Designing a minibinder for an archaeal ACT domain-containing protein

The starting design is a 94-residue helical minibinder that lies across a helix, a loop and a strand of its target, an ACT domain-containing protein from Archaea. Every structure and binding effect described here is computed, and none has been measured.

Target sequence: MKQVTVIVADEVGKLADVSFILGKSKINIDSISVGKVGDKSIINLMVKNEERASSVLEANGYQCLKSDVLVVRLFNQPGELAKLTKLLSDNKVSVESATVVTQGPKYSLYSMKVDKHSKAEKVLGNYLRIED

Starting binder: SHNSRPLSDKEVEHIVAIVAKRAGMTEESQEVFRQLLKRIGIKYAGLAIYLVKAVDAGDIPNARNTLAQLKEIFKDDKEVQRKAQELFDLLVAQ

Modelled complex:
Amino acid sequence: MKQVTVIVADEVGKLADVSFILGKSKINIDSISVGKVGDKSIINLMVKNEERASSVLEANGYQCLKSDVLVVRLFNQPGELAKLTKLLSDNKVSVESATVVTQGPKYSLYSMKVDKHSKAEKVLGNYLRIED
Amino acid sequence: SHNSRPLSDKEVEHIVAIVAKRAGMTEESQEVFRQLLKRIGIKYAGLAIYLVKAVDAGDIPNARNTLAQLKEIFKDDKEVQRKAQELFDLLVAQ
Repeated sequence: MKQVTVIVADEVGKLADVSFILGKSKINIDSISVGKVGDKSIINLMVKNEERASSVLEANGYQCLKSDVLVVRLFNQPGELAKLTKLLSDNKVSVESATVVTQGPKYSLYSMKVDKHSKAEKVLGNYLRIED
Repeated sequence: SHNSRPLSDKEVEHIVAIVAKRAGMTEESQEVFRQLLKRIGIKYAGLAIYLVKAVDAGDIPNARNTLAQLKEIFKDDKEVQRKAQELFDLLVAQ
């Protein structure tokens, strides 16, 4: 299973539309869950075929972050990103880039590229769970 | 302890309006769906919506898997389990 992240306006209509599209297109899913950052809903999908899932959603006007990046929700506190990159570095994973995708008052959502993706997933564990 | 924000009545009706029209739900299945949404909250509403559309699309294997996921997530809430099963049964019977 692979994670696909969909960032939409924080409206139940968008959640309904995304969920409906996946069912209509018969995308095999393991889970759908939702977190929030600011005025955005962060829809977490665990799917067998990430390319098919992302292609279907993109064809319907939704932007997706796929498993080639790591998506994390971090507190808006000084040093939170540095703490995460140090954890990865201590486990011999280098952060190649980190971009703020969405800012909220308490949390911000980051998209990160790393050199060792599978190892980073194991190291980060619950940091990758964006669920409310 | 599912830590899921309850959906407001307005939010539930918005979801039901969208899904029922697109999936052709009976009034009975809509009421069960409404009650299920109220209990599972925002975090898991997407699974319930996916369940409805998977049945409507004839994808029974994925619908059964989603039903099993809802039951496992809410293994400590027999009412959710009953409502999810009832919804599935009503949708298949349509």

The binder's first helix follows the target helix, with E11, H14 and I15 against target V12, I18 against target A16, and R22 salt-bridged to target D17. From the third helix, I49, Y50 and K53 cover target residues between A16 and I29, while K43 pairs with target E131. The fourth helix offers hydrogen bonds to target N28, I29 and D30.

Each variant is compared with the parent sequence, the best design up to that point. Residues belong to the binder unless marked as the target's.

Q: What happens with I49→Q/D59→G?

A: Predicted affinity falls sharply, and the variant cannot be placed reliably on the target. In the parent, I49 rests on target A16, S19 and F20, and the loop residue D59 lies against target K26. Glutamine brings a polar group to a largely nonpolar patch and glycine removes a side chain, so either could be responsible.

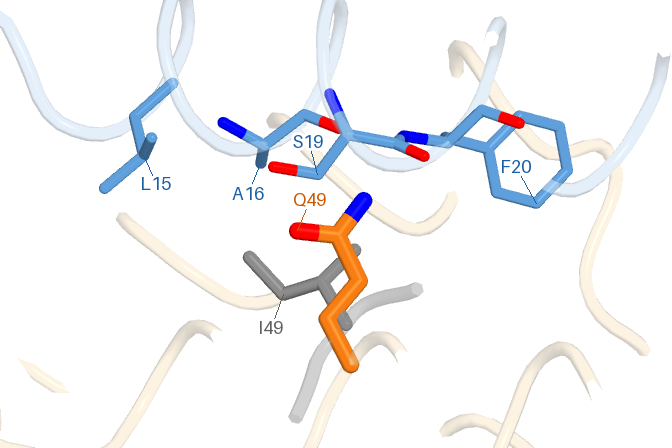
I49→Q laid onto the parent's pose near target A16, S19 and F20, with the old side chain gray, the new one orange and target residues blue. Throughout, dashed lines are the polar contacts of just the one model drawn; the text counts only contacts that most of the models share.

Q: How does I18→V/K43→R/Y50→N fare?

A: It is a far poorer predicted binder, with no dependable pose. The changes disturb I18 on target A16, the K43 salt bridge to target E131, and Y50, which touches target L22, G23 and I29 and hydrogen-bonds to the backbone of target I27. Their effects cannot be separated.

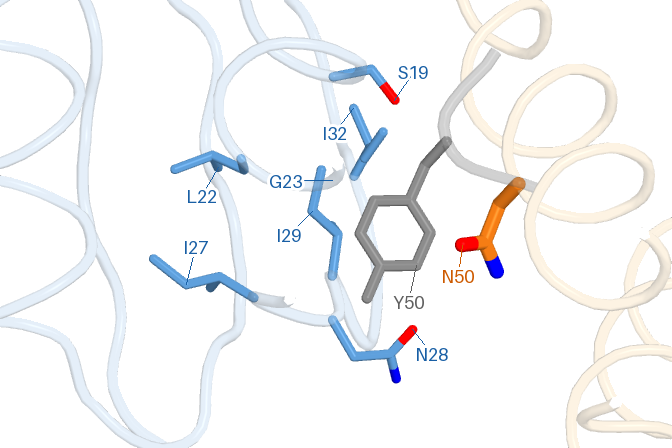
Y50→N near target L22, G23, I27 and I29.

Q: What does A57→V do at the end of the third helix?

A: It is predicted to bind more tightly. A57 touches target K26 and hydrogen-bonds to it through the backbone; valine keeps the contact without that bond. Its branched side chain probably covers the lysine's hydrocarbon stem better. V57 enters the parent sequence.

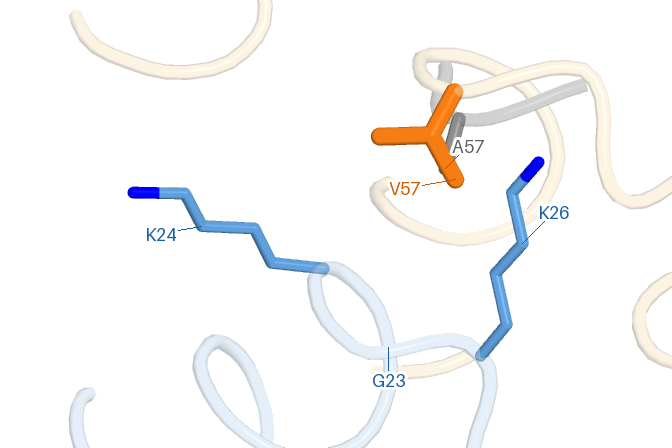
A57→V beside target G23, K24 and K26.

Q: How does N3→R/D59→E compare?

A: It scores about level with the parent and is not kept. Position 3 gives up a faint contact with target D132, while E59 lies against target K26 as aspartate did, with the same charge. A new backbone hydrogen bond between K43 and target V34 brings no evident net gain.

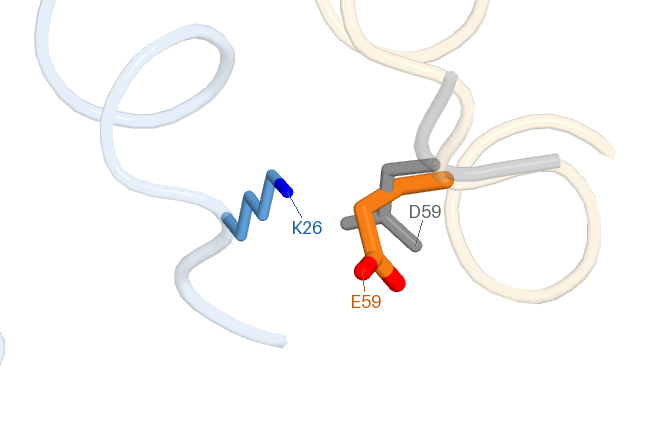
D59→E beside target K26.

Q: What about I49→Q by itself?

A: The variant is predicted to bind much more weakly, and its placement is uncertain. This isolates the change from the first variant. Isoleucine's fit against target A16, S19 and F20 appears essential, probably because an amide buried there would lose its water without finding good partners.

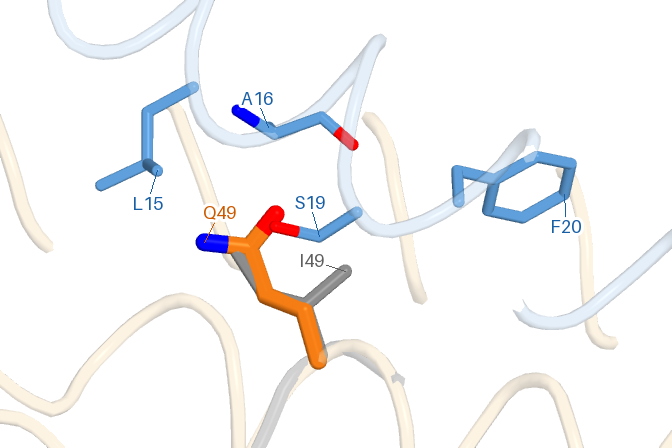
I49→Q laid onto the parent's pose near target L15, A16, S19 and F20.

Q: What follows from I18→L/V57→A/N62→L?

A: It scores far below the parent. L18 only grazes target G13 and A16, and A57 has a looser hold on target K26. In the fourth helix, L62 trades a hydrogen bond to target N28 for simple contact with target K26 and N28. Undoing V57 plausibly contributes, but all three sites change together.

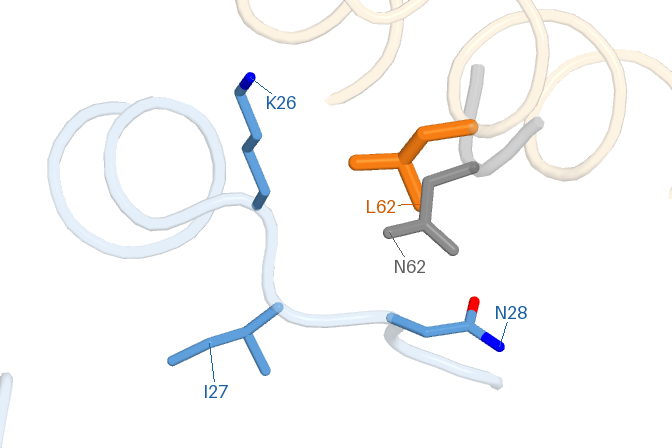
N62→L near target K26, I27 and N28.

Q: What is the effect of Y50→K?

A: Predicted affinity drops steeply, and no trustworthy pose emerges. Tyrosine lies against target L22, G23 and I29 while bonding to the backbone of target I27. A flexible, charged lysine probably suits this partly nonpolar site badly.

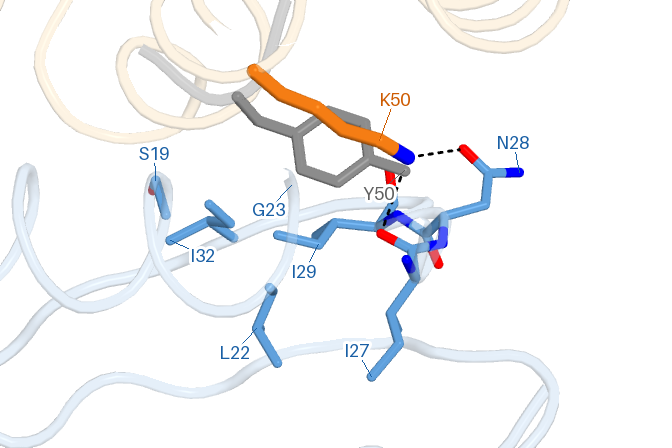
Y50→K near target L22, G23, I27 and I29.

Q: How does H14→T/K53→R/N65→R perform?

A: It is a poorer predicted binder. T14 still touches target V12, and R65 gains hydrogen bonds to target N28 and the backbone of target I29. R53 covers target F20, G23 and K24 as lysine did, but brings its positive charge close to that of target K24. Repulsion there may outweigh the new bonds.

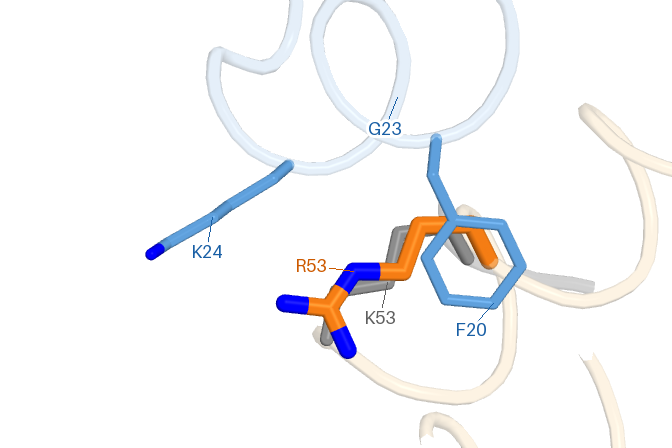
K53→R beside target F20, G23 and K24.

Q: What does A45→R do in the third helix?

A: It is predicted to diminish binding greatly, leaving the pose unresolved. A45 only brushes target L15. A long, charged arginine may have no room there or may disturb the binder's own helices.

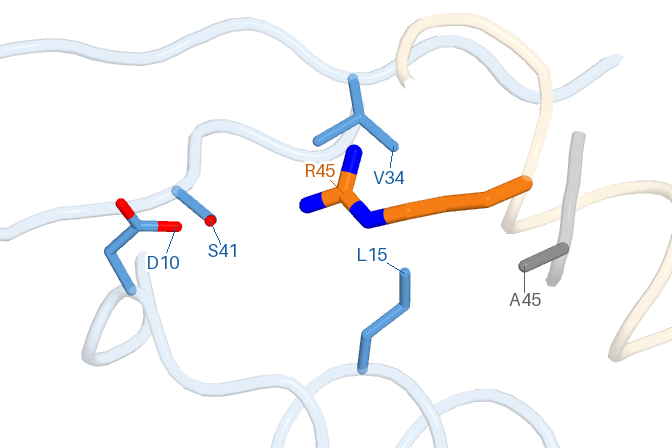
A45→R near target D10, L15, V34 and S41.

Q: Where does R22→E/A23→G/K53→H land?

A: Predicted affinity is essentially unchanged, and the parent stays. E22 loses the salt bridge to target D17 but still touches target F20, which G23 no longer reaches. H53 keeps target F20 and G23 and releases target K24, which V57 now touches. Either the salt bridge matters little, or removing a positive charge near target K24 offsets its loss.

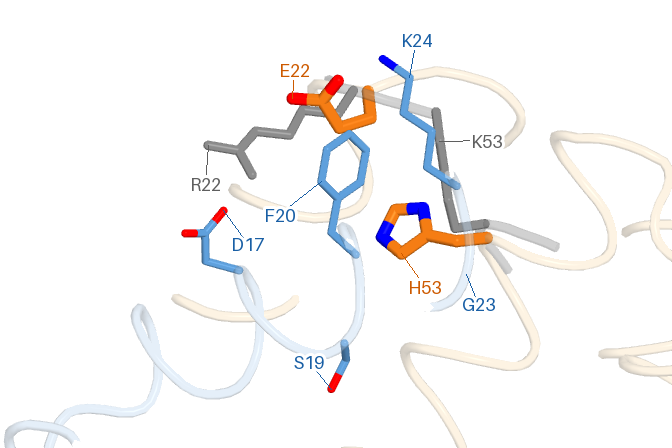
K53→H and R22→E near target D17, F20, G23 and K24.

Q: What comes of L7→V/E11→W?

A: The variant scores far below the parent and finds no convincing placement. The binder's E11 rests on target V12, which L7 just reaches from the preceding loop. Tryptophan may be too bulky here, though the shorter valine could share the blame.

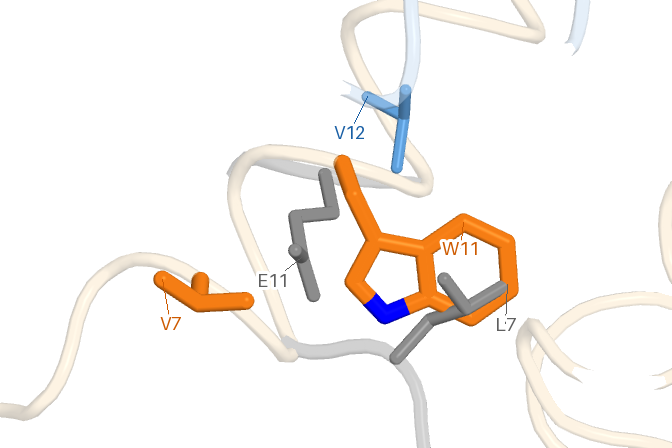
E11→W and L7→V laid onto the parent's pose beside target V12.

Q: How does Y50→T turn out?

A: It is predicted to bind far more weakly. Threonine only skims target S19, G23, I27 and I29, and the hydrogen bond to the backbone of target I27 disappears. L47 also shifts from target S31 and I32 to I29, and V57 leaves target K26. Threonine seems too short to replace tyrosine's packing or its bond.

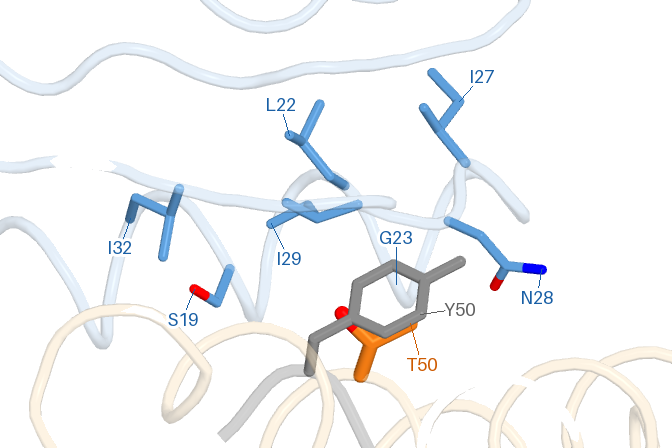
Y50→T near target S19, G23, I27 and I29.

Q: What happens with D59→L/N62→S?

A: Predicted affinity falls a long way. L59 still touches target K26 and S62 still hydrogen-bonds to target N28, so the contacts explain little. Losing the negative charge beside that lysine may matter, as may L47's lost contact with target S31.

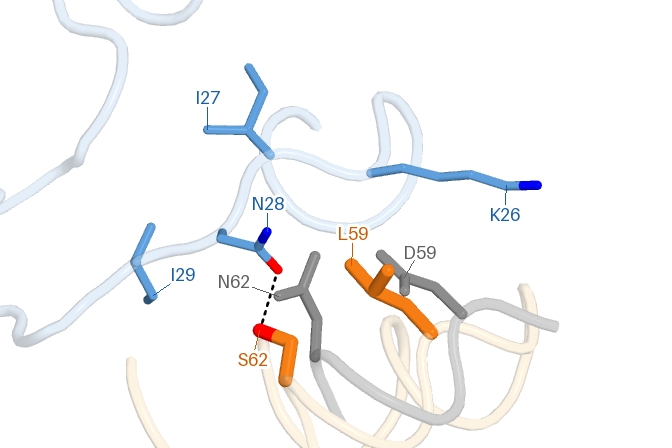
N62→S and D59→L near target K26 and N28.

Q: What does N65→K/Q69→K do in the fourth helix?

A: The pair is predicted to boost binding. N65 has no steady partner in the parent, whereas K65 hydrogen-bonds to target N28 and the backbone of target I29, although N62 loses its own bond to target N28. K69 replaces glutamine's bonds to the backbone of target I29 and D30 with a salt bridge to target D30. Long, positive side chains seem to suit this acidic edge, though neither is tested alone. Both join the parent sequence.

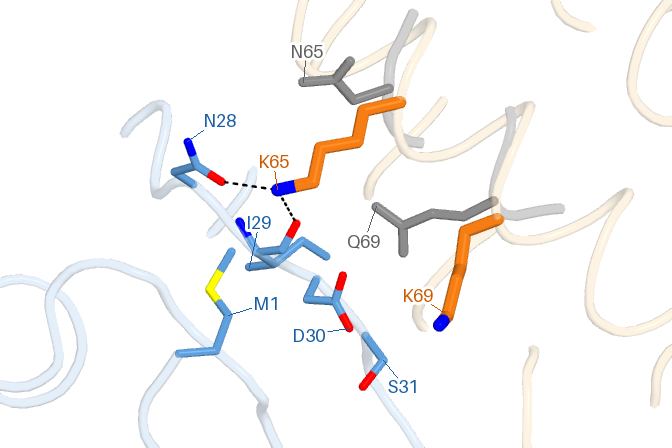
Q69→K and N65→K near target N28, I29 and D30.

Q: How does H14→R/Y50→N/K53→G fare?

A: It is a better predicted binder, and all three changes are carried forward. R14 exchanges contact with target V12 for a salt bridge to target D10. N50 has less bulk than tyrosine, but hydrogen-bonds to the backbone of target S19, I27 and I29. G53 only skims target F20, G23 and K24, and takes a positive charge away from the last. Elsewhere, V19 meets target F20 and R5 pairs with target E11.

Y50→N also appears in the second variant, which scores far below its parent, so its context evidently matters. Removing the side chain at 53 may let the helix settle close enough for asparagine to reach, but no variant isolates this.

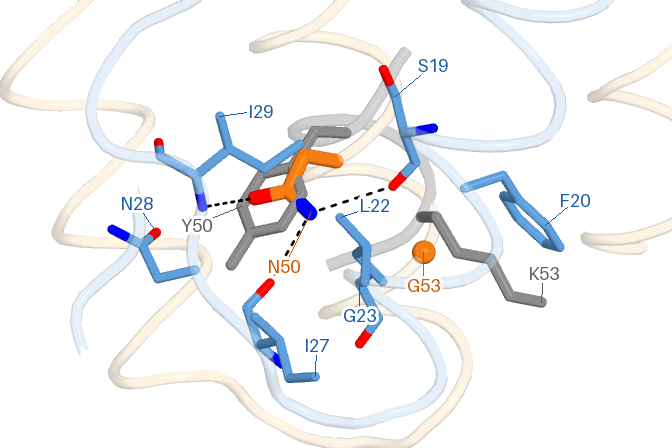
Y50→N and K53→G near target S19, F20, G23, I27 and I29.

Q: What is the result of A23→W/G46→W/K69→N?

A: It is a much poorer predicted binder. W23 touches target F20 less than alanine does, and N69 loses the salt bridge and other contacts with target D30. W46 presses against target I29 through I32, while K43 and L47 lose contacts in that same stretch. The large ring may wedge the surfaces apart, although the lost salt bridge could also count.

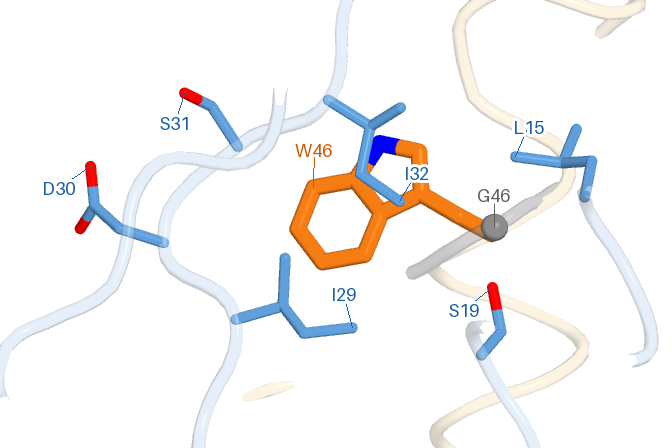
G46→W near target I29, D30, S31 and I32.

Q: What about D59→E on its own?

A: It scores about the same as the parent and is not kept. Glutamate lies against target K26 just as aspartate does, while D56 loses contact with target K24. Either acidic side chain seems acceptable here.

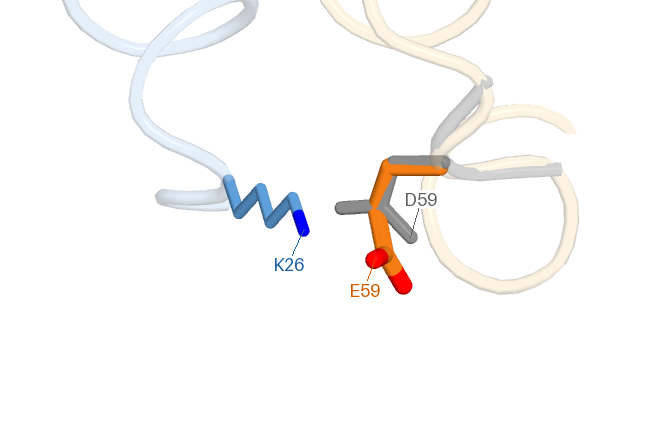
D59→E next to target K26.

The best design overall carries H14→R/Y50→N/K53→G/A57→V/N65→K/Q69→K. It scores far above the starting design, and its interface is predicted with confidence.

Final binder: SHNSRPLSDKEVERIVAIVAKRAGMTEESQEVFRQLLKRIGIKYAGLAINLVGAVDVGDIPNARKTLAKLKEIFKDDKEVQRKAQELFDLLVAQ

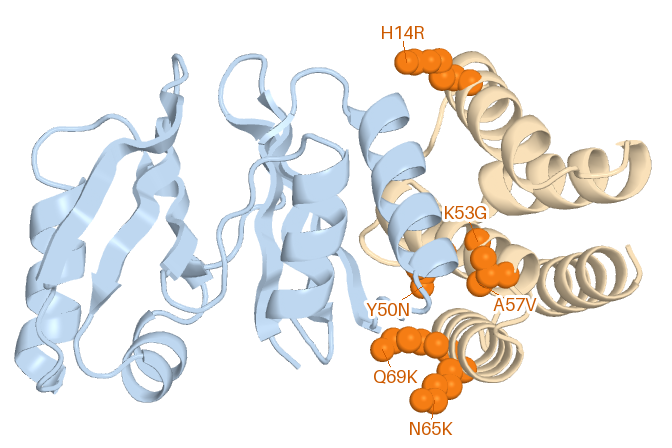
The whole final complex, with the target pale blue, the binder pale orange and side chains that differ from the start as orange spheres.

For this target, the predictions favor nonpolar cover along the target helix: I49 on target A16, S19 and F20, supported by I15, I18 and V19, with V57 against target K24 and K26. Position 50 appears to need a side chain that both touches target I29 and bonds to the nearby target backbone. Tyrosine does this, as does asparagine in the company of R14 and G53.

Around that center they favor complementary charge, with R14 by target D10, K69 by target D30 and an acidic residue at 59 by target K26, though the evidence for these comes largely from combined changes. They clearly disfavor glutamine at 49, lysine or threonine at 50, and arginine at 45. Less certainly, they argue against tryptophan at 11 or 46 and arginine at 53, next to target K24.